A phenylalanine on one helix of the target, a HEAT repeat domain-containing protein from Pseudomonas, offers a ring around which several binder side chains gather. The binder is a 63-residue minibinder. Every structure and change in binding described here comes from computation, not measurement.

Target sequence: MSMYSRFDVCISRYADDEVPTDYWSDVEVVNASGILEEFSDTDWSELLAAVNGKSEFWILRMCESMGSVADERALAVLLDLMFHESETVRYAALDAIRSMTSSGVEAGKCFALIASAIERAKQENNQAGRVSVLNLEHLLTSR

Starting binder: MPLSKEEAGEIVKELLEENSPEEAARKAIKRFKEKAREAGESPVVSEDYFNALFLASDILADQ

Backbone model:
């Protein structure tokens, strides 16, 4: 079974609701991140091809697992999702980028692309999402 | 046919003529993904795709 298939099985178990279970948040998200760290180029290509056919909840769990993955290929997936039709997906993608930036992924080469999505998010007046987005903006501009 | 920096730059500048910076960024990423796939490459592993993203960011920064 490919690492992509293992990831899909893992994520799919926790993709029934917008809000994840405590077990996902405390335990299984780490397992999902570990699977991503084993992804080959083929696995990343499969993920990118599949992600927009996945449910919103699947995409949320994926974003939550990507924040600790120091990999530009994960960044490429998230850059696509920061313009997703769903506000919830957009915020999850931006929060994952924030976490990756704190973990050492160089998002600065895409600063103005990310900033355009940040400006939209700031205009939407979603309090919880806004805090995360302002933290990302600060990280990108202070570097 | 791989996406050149010249083509990527033209795409972004044309999009900025008709769109807000946010919409131009969104449409540019979509177009760059299409170009990578037309060249037979997944965007996530395409050097040309990443270089196009970096150039688009530079052009947007000048707005």
């Amino acid at each position: 079974m490919s690492m992509y298939s293992r990831f899909d099985v893992c994520i799919s178990r926790y993709a029934d609701d917008e809000v994840p279970t405590d077990y996902w948040s405390d335990v299984e998200v780490v397992n999902a991140s570990g699977i991503l760290e084993e992804f080959s180029d083929t696995d990343w290509s499969e993920l990118l091809a599949a992600v927009n056919g996945k449910s919103e909840f699947w995409i949320l769990r994926m974003c939550e697992s990507m924040g600790s993955v120091a990999d530009e290929r994960a960044l490429a997936v998230l850059l696509d999702l920061m313009f997703h039709e769903s506000e919830t997906v957009r915020y999850a993608a931006l929060d994952a980028i924030r976490s990756m930036t704190s973990s050492g992924v160089e998002a600065g080469k895409c600063f103005a692309l990310i900033a355009s999505a940040i400006e939209r998010a700031k205009q939407e007046n979603n309090q919880a999402g806004r805090v995360s987005v302002l933290n990302l903006e600060h990280l990108l501009t202070s570097r | 046919m791989p996406l050149s920096k010249e083509e990527a730059g033209e795409i972004v500048k044309e999009l900025l003529e008709e769109n807000s910076p946010e919409e131009a960024a969104r449409k540019a990423i979509k177009r760059f993904k299409e170009k990578a796939r037309e060249a037979g490459e997944s965007p996530v592993v395409s050097e040309d795709y990443f270089n196009a993203l970096f150039l688009a960011s530079d052009i947007l920064a000048d707005q």

That phenylalanine is the target's Phe83, met by Glu22, Ala25, Arg26 and Ile29 of the binder's second helix. The following binder loop lies along the target's Asp41, Trp44, Ser45 and Leu48, and the third helix runs from the target's Glu72 to its Leu113. Replacements are always in the binder. Each candidate is built on and compared with the reference, the best design so far, which is initially the starting binder.

After Arg26Gln and Leu53Phe, the binder is predicted to hold the target far more loosely than the reference does. Gln26 still touches the target's Phe83, while Phe53 reaches beyond Leu113 to Leu79 and Asp80. However, the binder's Ser57 loses its hydrogen bond to the backbone of target Phe111, suggesting that the ring nudges the third helix out of place.

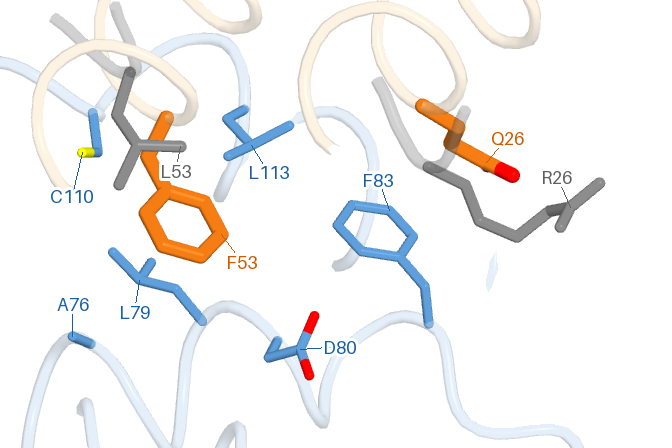
Leu53Phe and Arg26Gln near target Leu79, Asp80, Phe83 and Leu113, with old side chains gray, new ones orange and target residues blue. Each close-up shows one of several predicted models, with close polar atoms joined by dashes; the discussion ignores those that don't recur across predictions.

Carrying Arg26Glu and Leu60Tyr, the binder is severely impaired in predicted binding. Arg26 had rested against the target's Phe83, and Leu60 against Ala112 and Leu113. The candidate cannot be placed reliably, so reversed charge and added bulk both remain suspects.

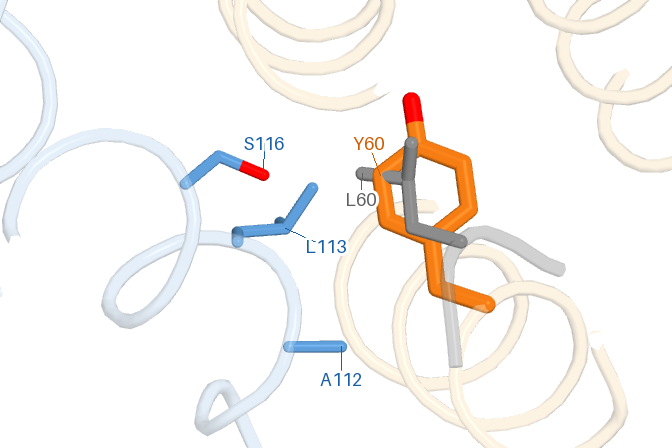
Leu60Tyr beside target Ala112, Leu113 and Ser116.

Introduced together, Val45Ala and Leu53Glu are a large setback for computed binding. No dependable complex emerges. Alanine shortens the side chain that met the target's Asp41, and glutamate puts a charge where leucine met the target's greasy Leu113, probably a poor match.

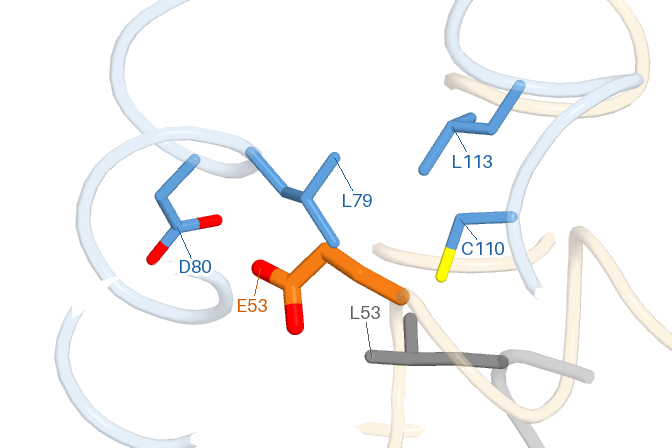
Leu53Glu among target Leu79, Asp80, Cys110 and Leu113.

With Val45Asn, the modelled grip is tighter than that of the reference. In the loop, valine merely leaned on the target's Asp41. Asparagine keeps that contact and adds a hydrogen bond to the same residue's backbone, which a hydrocarbon side chain cannot do. That bond likely explains the gain, and this candidate becomes the reference.

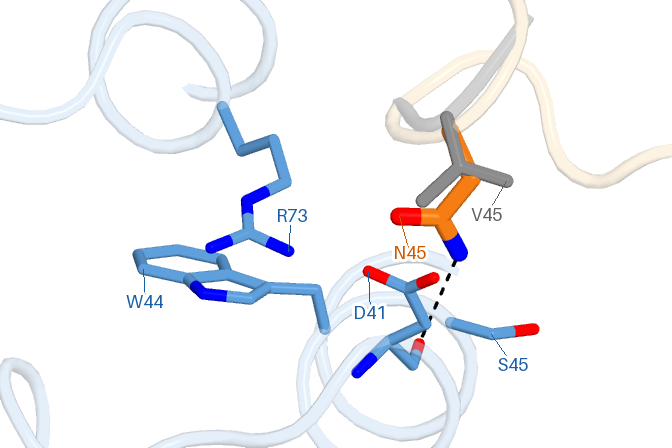
Val45Asn near target Asp41, Trp44 and Ser45.

Bearing Arg31Ile and Val44Ala, the binder is expected to bind much more weakly. Position 31 has no lasting target contact in either form. The binder's Val44 nestles among the target's Trp44, Leu48 and Arg73, which alanine only grazes, so an underfilled pocket is the likelier cause.

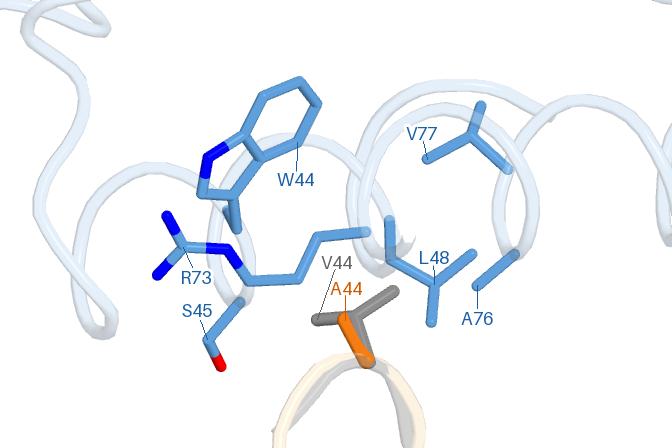
Val44Ala facing target Trp44, Leu48, Arg73 and Ala76.

On its own, Ile29Ala is a major predicted setback. Isoleucine on the second helix lies against the target's Phe83, whereas alanine falls short, and the binder's Glu22 leaves the ring too. Nonpolar bulk here appears to support the whole cluster.

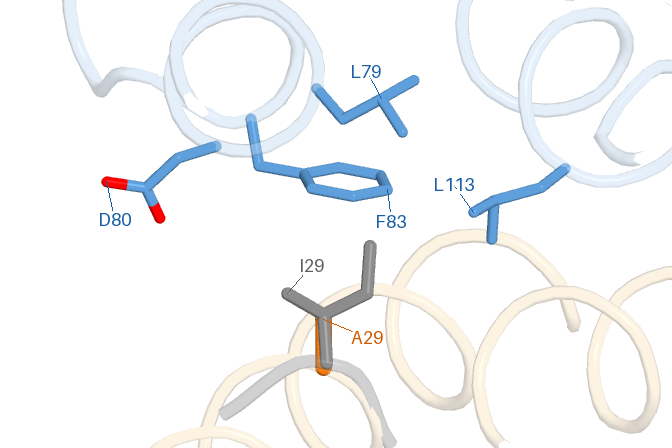
Ile29Ala near target Leu79, Asp80 and Phe83.

After Val44Ile and Asn45Lys, the computed hold is far looser. Isoleucine touches the same target residues as valine, but lysine gives up the hydrogen bond to the backbone of target Asp41, and the binder's Ser42 slips off target Ser45. The lost bond, a crowded pocket or both could be responsible.

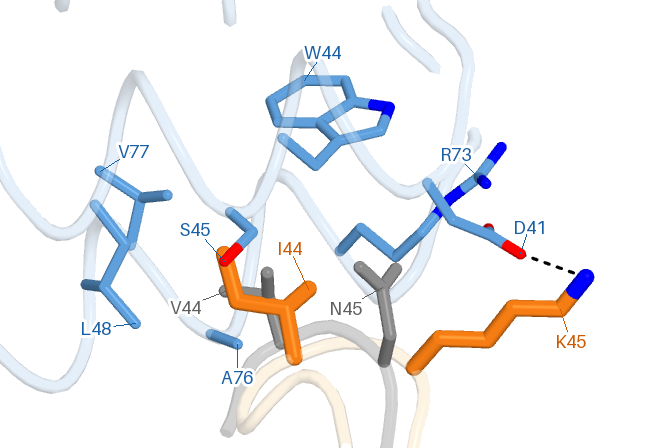
Val44Ile and Asn45Lys near target Asp41, Trp44, Ser45, Leu48 and Arg73.

Carrying Asn45Gln, Phe54Tyr and Leu60Arg, the binder is greatly impaired in modelled binding. Its position on the target becomes uncertain, leaving no contacts to interpret. Glutamine lengthens the side chain bonded to target Asp41, tyrosine adds a hydroxyl near Lys109, and arginine brings charge to the nonpolar Ala112 and Leu113.

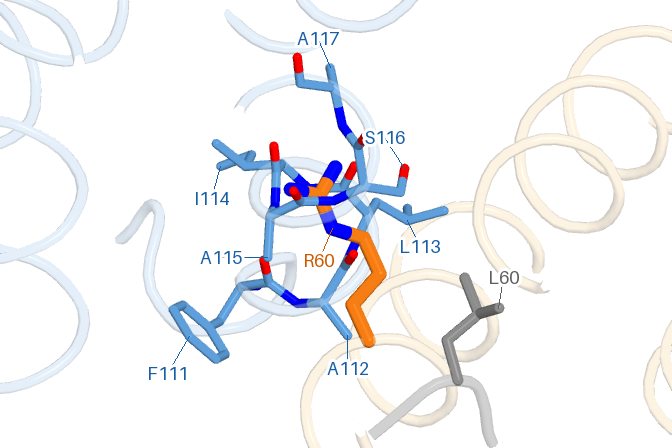
Leu60Arg near target Ala112 and Leu113, with the candidate laid onto the earlier design's pose.

Introduced alone, Val44Thr is a setback for predicted binding. Threonine has nearly the shape of valine, with a hydroxyl in place of one methyl. It keeps the target's Leu48 and Arg73 but loses Trp44, which suggests that this pocket favors a wholly nonpolar occupant.

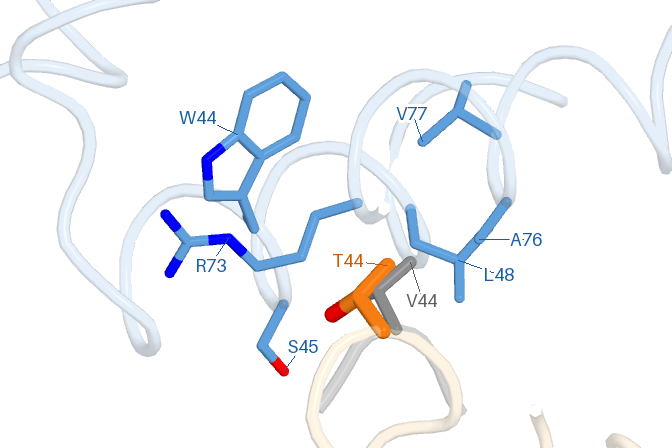
Val44Thr among target Trp44, Leu48 and Arg73.

After Phe50His and Ala56Leu, the binder is predicted to hold on more tightly. Histidine gives up the target's Ala76 but stays against Glu72, plausibly a better neighbor for a polar ring. Leu56 settles onto the target's Leu113, which alanine only brushed. The binder's Leu53 moves from Leu113 to Ala76, and its Ile29 gains target Asp80. Neither replacement can be credited alone, and both enter the reference.

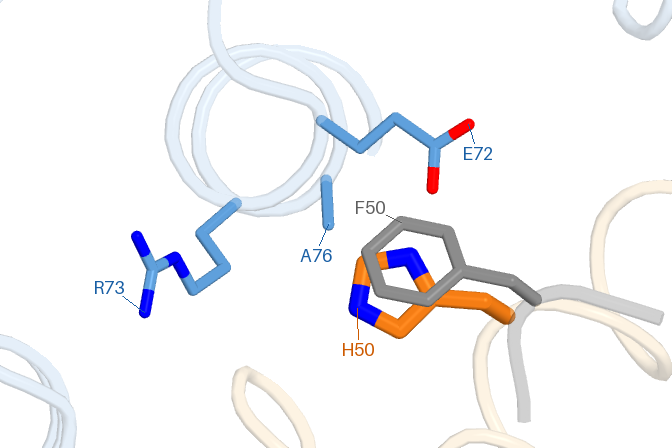
Phe50His beside target Glu72, Arg73 and Ala76.

With Arg26Trp, Pro43Trp and His50Tyr, expected binding is badly impaired. Trp26 spreads over the target's Phe83, Arg90 and Arg120, but Trp43 loses proline's contact with Leu48, and Tyr50 trades Glu72 for Ala76. The whole binder shifts, and its Glu22 leaves target Phe83. The new contacts apparently do not make up for the old fit.

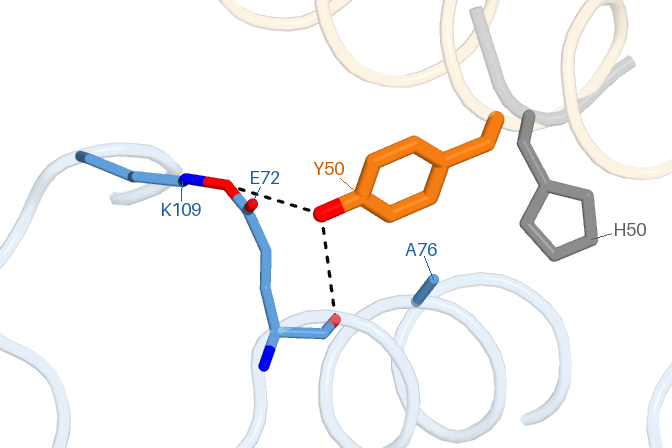
His50Tyr near target Glu72, Ala76 and Lys109, with the old binder laid onto the new pose.

Together, Lys33Asp and Ser57Ile are a large computed setback. No trustworthy arrangement is found, but both remove polar interactions. Lys33 formed a salt bridge with the target's Asp80, which aspartate would repel. Ser57 hydrogen bonded to the target backbone from Phe111 to Leu113, and isoleucine has no hydroxyl for that job.

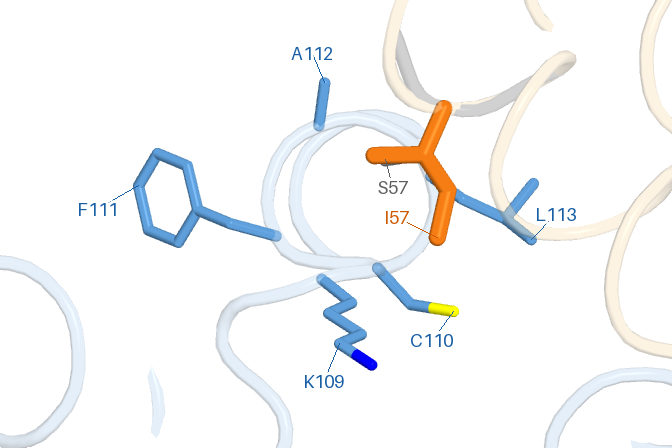
Ser57Ile beside target residues Lys109 to Leu113, with the candidate laid onto the earlier design's pose.

After Arg26Phe and Ser42Asp, the modelled hold is much looser. The new side chains keep their respective target partners, Phe83 and Ser45, and new hydrogen bonds appear elsewhere. Yet the binder's Glu22 leaves Phe83 and its Ile29 leaves Asp80, hinting at a less well seated second helix.

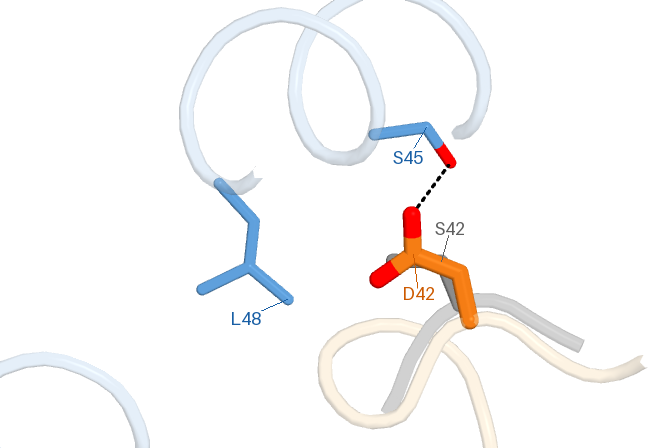
Ser42Asp near target Ser45 and Leu48.

Carrying Ser42Asn, Val44Ser and Asn45Glu, the binder is sharply impaired in predicted binding. The model cannot settle on a placement. In the loop that met the target's Ser45, Trp44 and Asp41, serine would leave the valine pocket poorly filled, while glutamate would set one acid beside another.

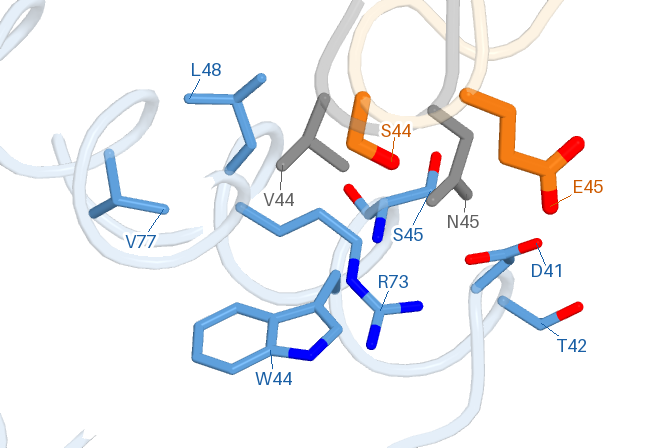
Val44Ser and Asn45Glu near target Asp41, Trp44, Ser45 and Leu48.

As a pair, Glu22Asp and Ala61Leu set computed binding far back. The shorter aspartate keeps the salt bridge to the target's Arg120 and hydrogen bonds to Ser116, but no longer reaches Phe83. Leu61 makes fuller contact with target Ala112, while the binder's Leu53 loses Ala76. Keeping the charge pair is seemingly not enough.

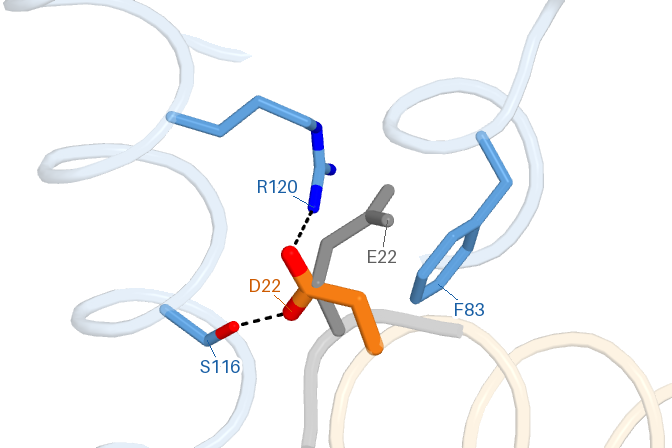
Glu22Asp near target Phe83, Ser116 and Arg120.

After Phe54Tyr and Ile59Val, the binder is expected to hold on about as tightly as the reference, which stays unchanged. Tyrosine retains the ring's contacts with the target's Lys109 and Cys110 and adds a hydrogen bond to Glu72. Position 59 stays off the target. The new bond may only repay the cost of stripping water from its partners, or valine may offset a gain.

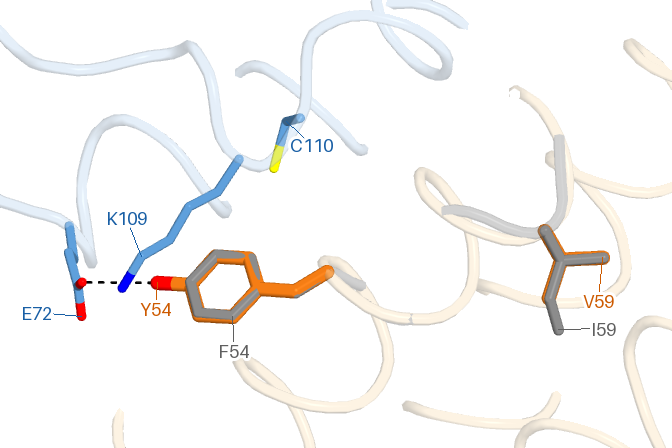
Phe54Tyr and Ile59Val, shown with target Glu72, Lys109 and Cys110.

Carrying Met1Ser, Arg37Tyr and Phe54Tyr, the binder is improved in predicted binding. Tyr54 again bonds to the target's Glu72. Tyr37, on the second helix, skims the target's Leu48 and Ala49 where arginine had no lasting contact, and position 1 stays uninvolved. Since Tyr54 also appears in the preceding neutral candidate, its bond cannot simply take the credit. All three replacements join the reference.

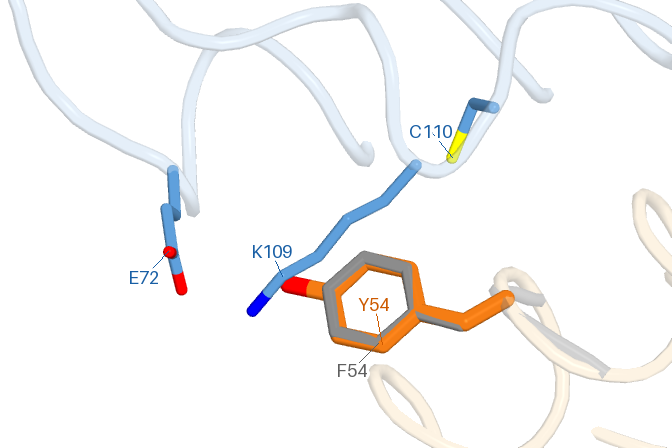
Phe54Tyr beside target Glu72, Lys109 and Cys110.

Introduced together, Leu53Tyr and Leu60Ile are a large setback for modelled binding. Tyr53 extends beyond the target's Ala76 to Leu79 and Cys110, and Ile60 swaps Leu113 for Ala112. Meanwhile the binder's Glu22 loses target Phe83 and its Ile29 loses Asp80. As with phenylalanine, a ring at position 53 may disturb its neighbors, though neither is tested alone.

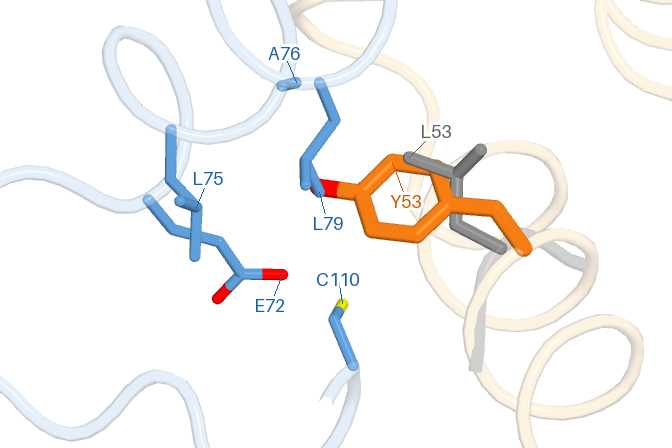
Leu53Tyr among target Ala76, Leu79 and Cys110.

The best design overall carries Met1Ser, Arg37Tyr, Val45Asn, Phe50His, Phe54Tyr and Ala56Leu. It is predicted to bind far better than the starting binder, with a confidently modelled interface.

Final binder: SPLSKEEAGEIVKELLEENSPEEAARKAIKRFKEKAYEAGESPVNSEDYHNALYLLSDILADQ

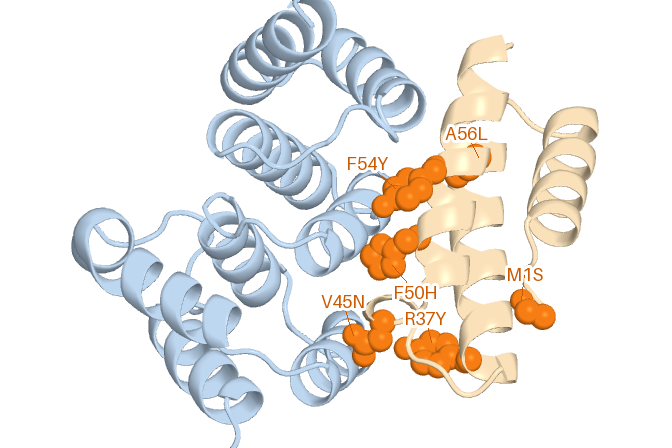
The whole final complex, with the target pale blue, the binder pale orange and side chains that differ from the start as orange spheres.

On the binder's second helix, the predictions favor a sizeable nonpolar side chain at position 29 to cover the target's Phe83, flanked by Ala25 and Arg26. The favored design also keeps Glu22, long enough to reach both target Phe83 and Arg120, and Lys33 opposite target Asp80. In the loop, they favor Ser42 and Pro43 left in place, valine at 44 for the target's Trp44, Leu48 and Arg73, and asparagine at 45 to bond with the backbone of target Asp41.

On the third helix, they favor His50 and Tyr54 near the target's Glu72, leucines at 53, 56 and 60 against its Ala76 and Leu113, and a small hydroxyl at 57 for the backbone from its Cys110 to Leu113. The clearest things to avoid are trimming position 29 and making position 44 polar. Rings at 53, acids facing the target's acids, and charge or extra bulk at 60 also fare poorly in the models, though only in combination with other replacements.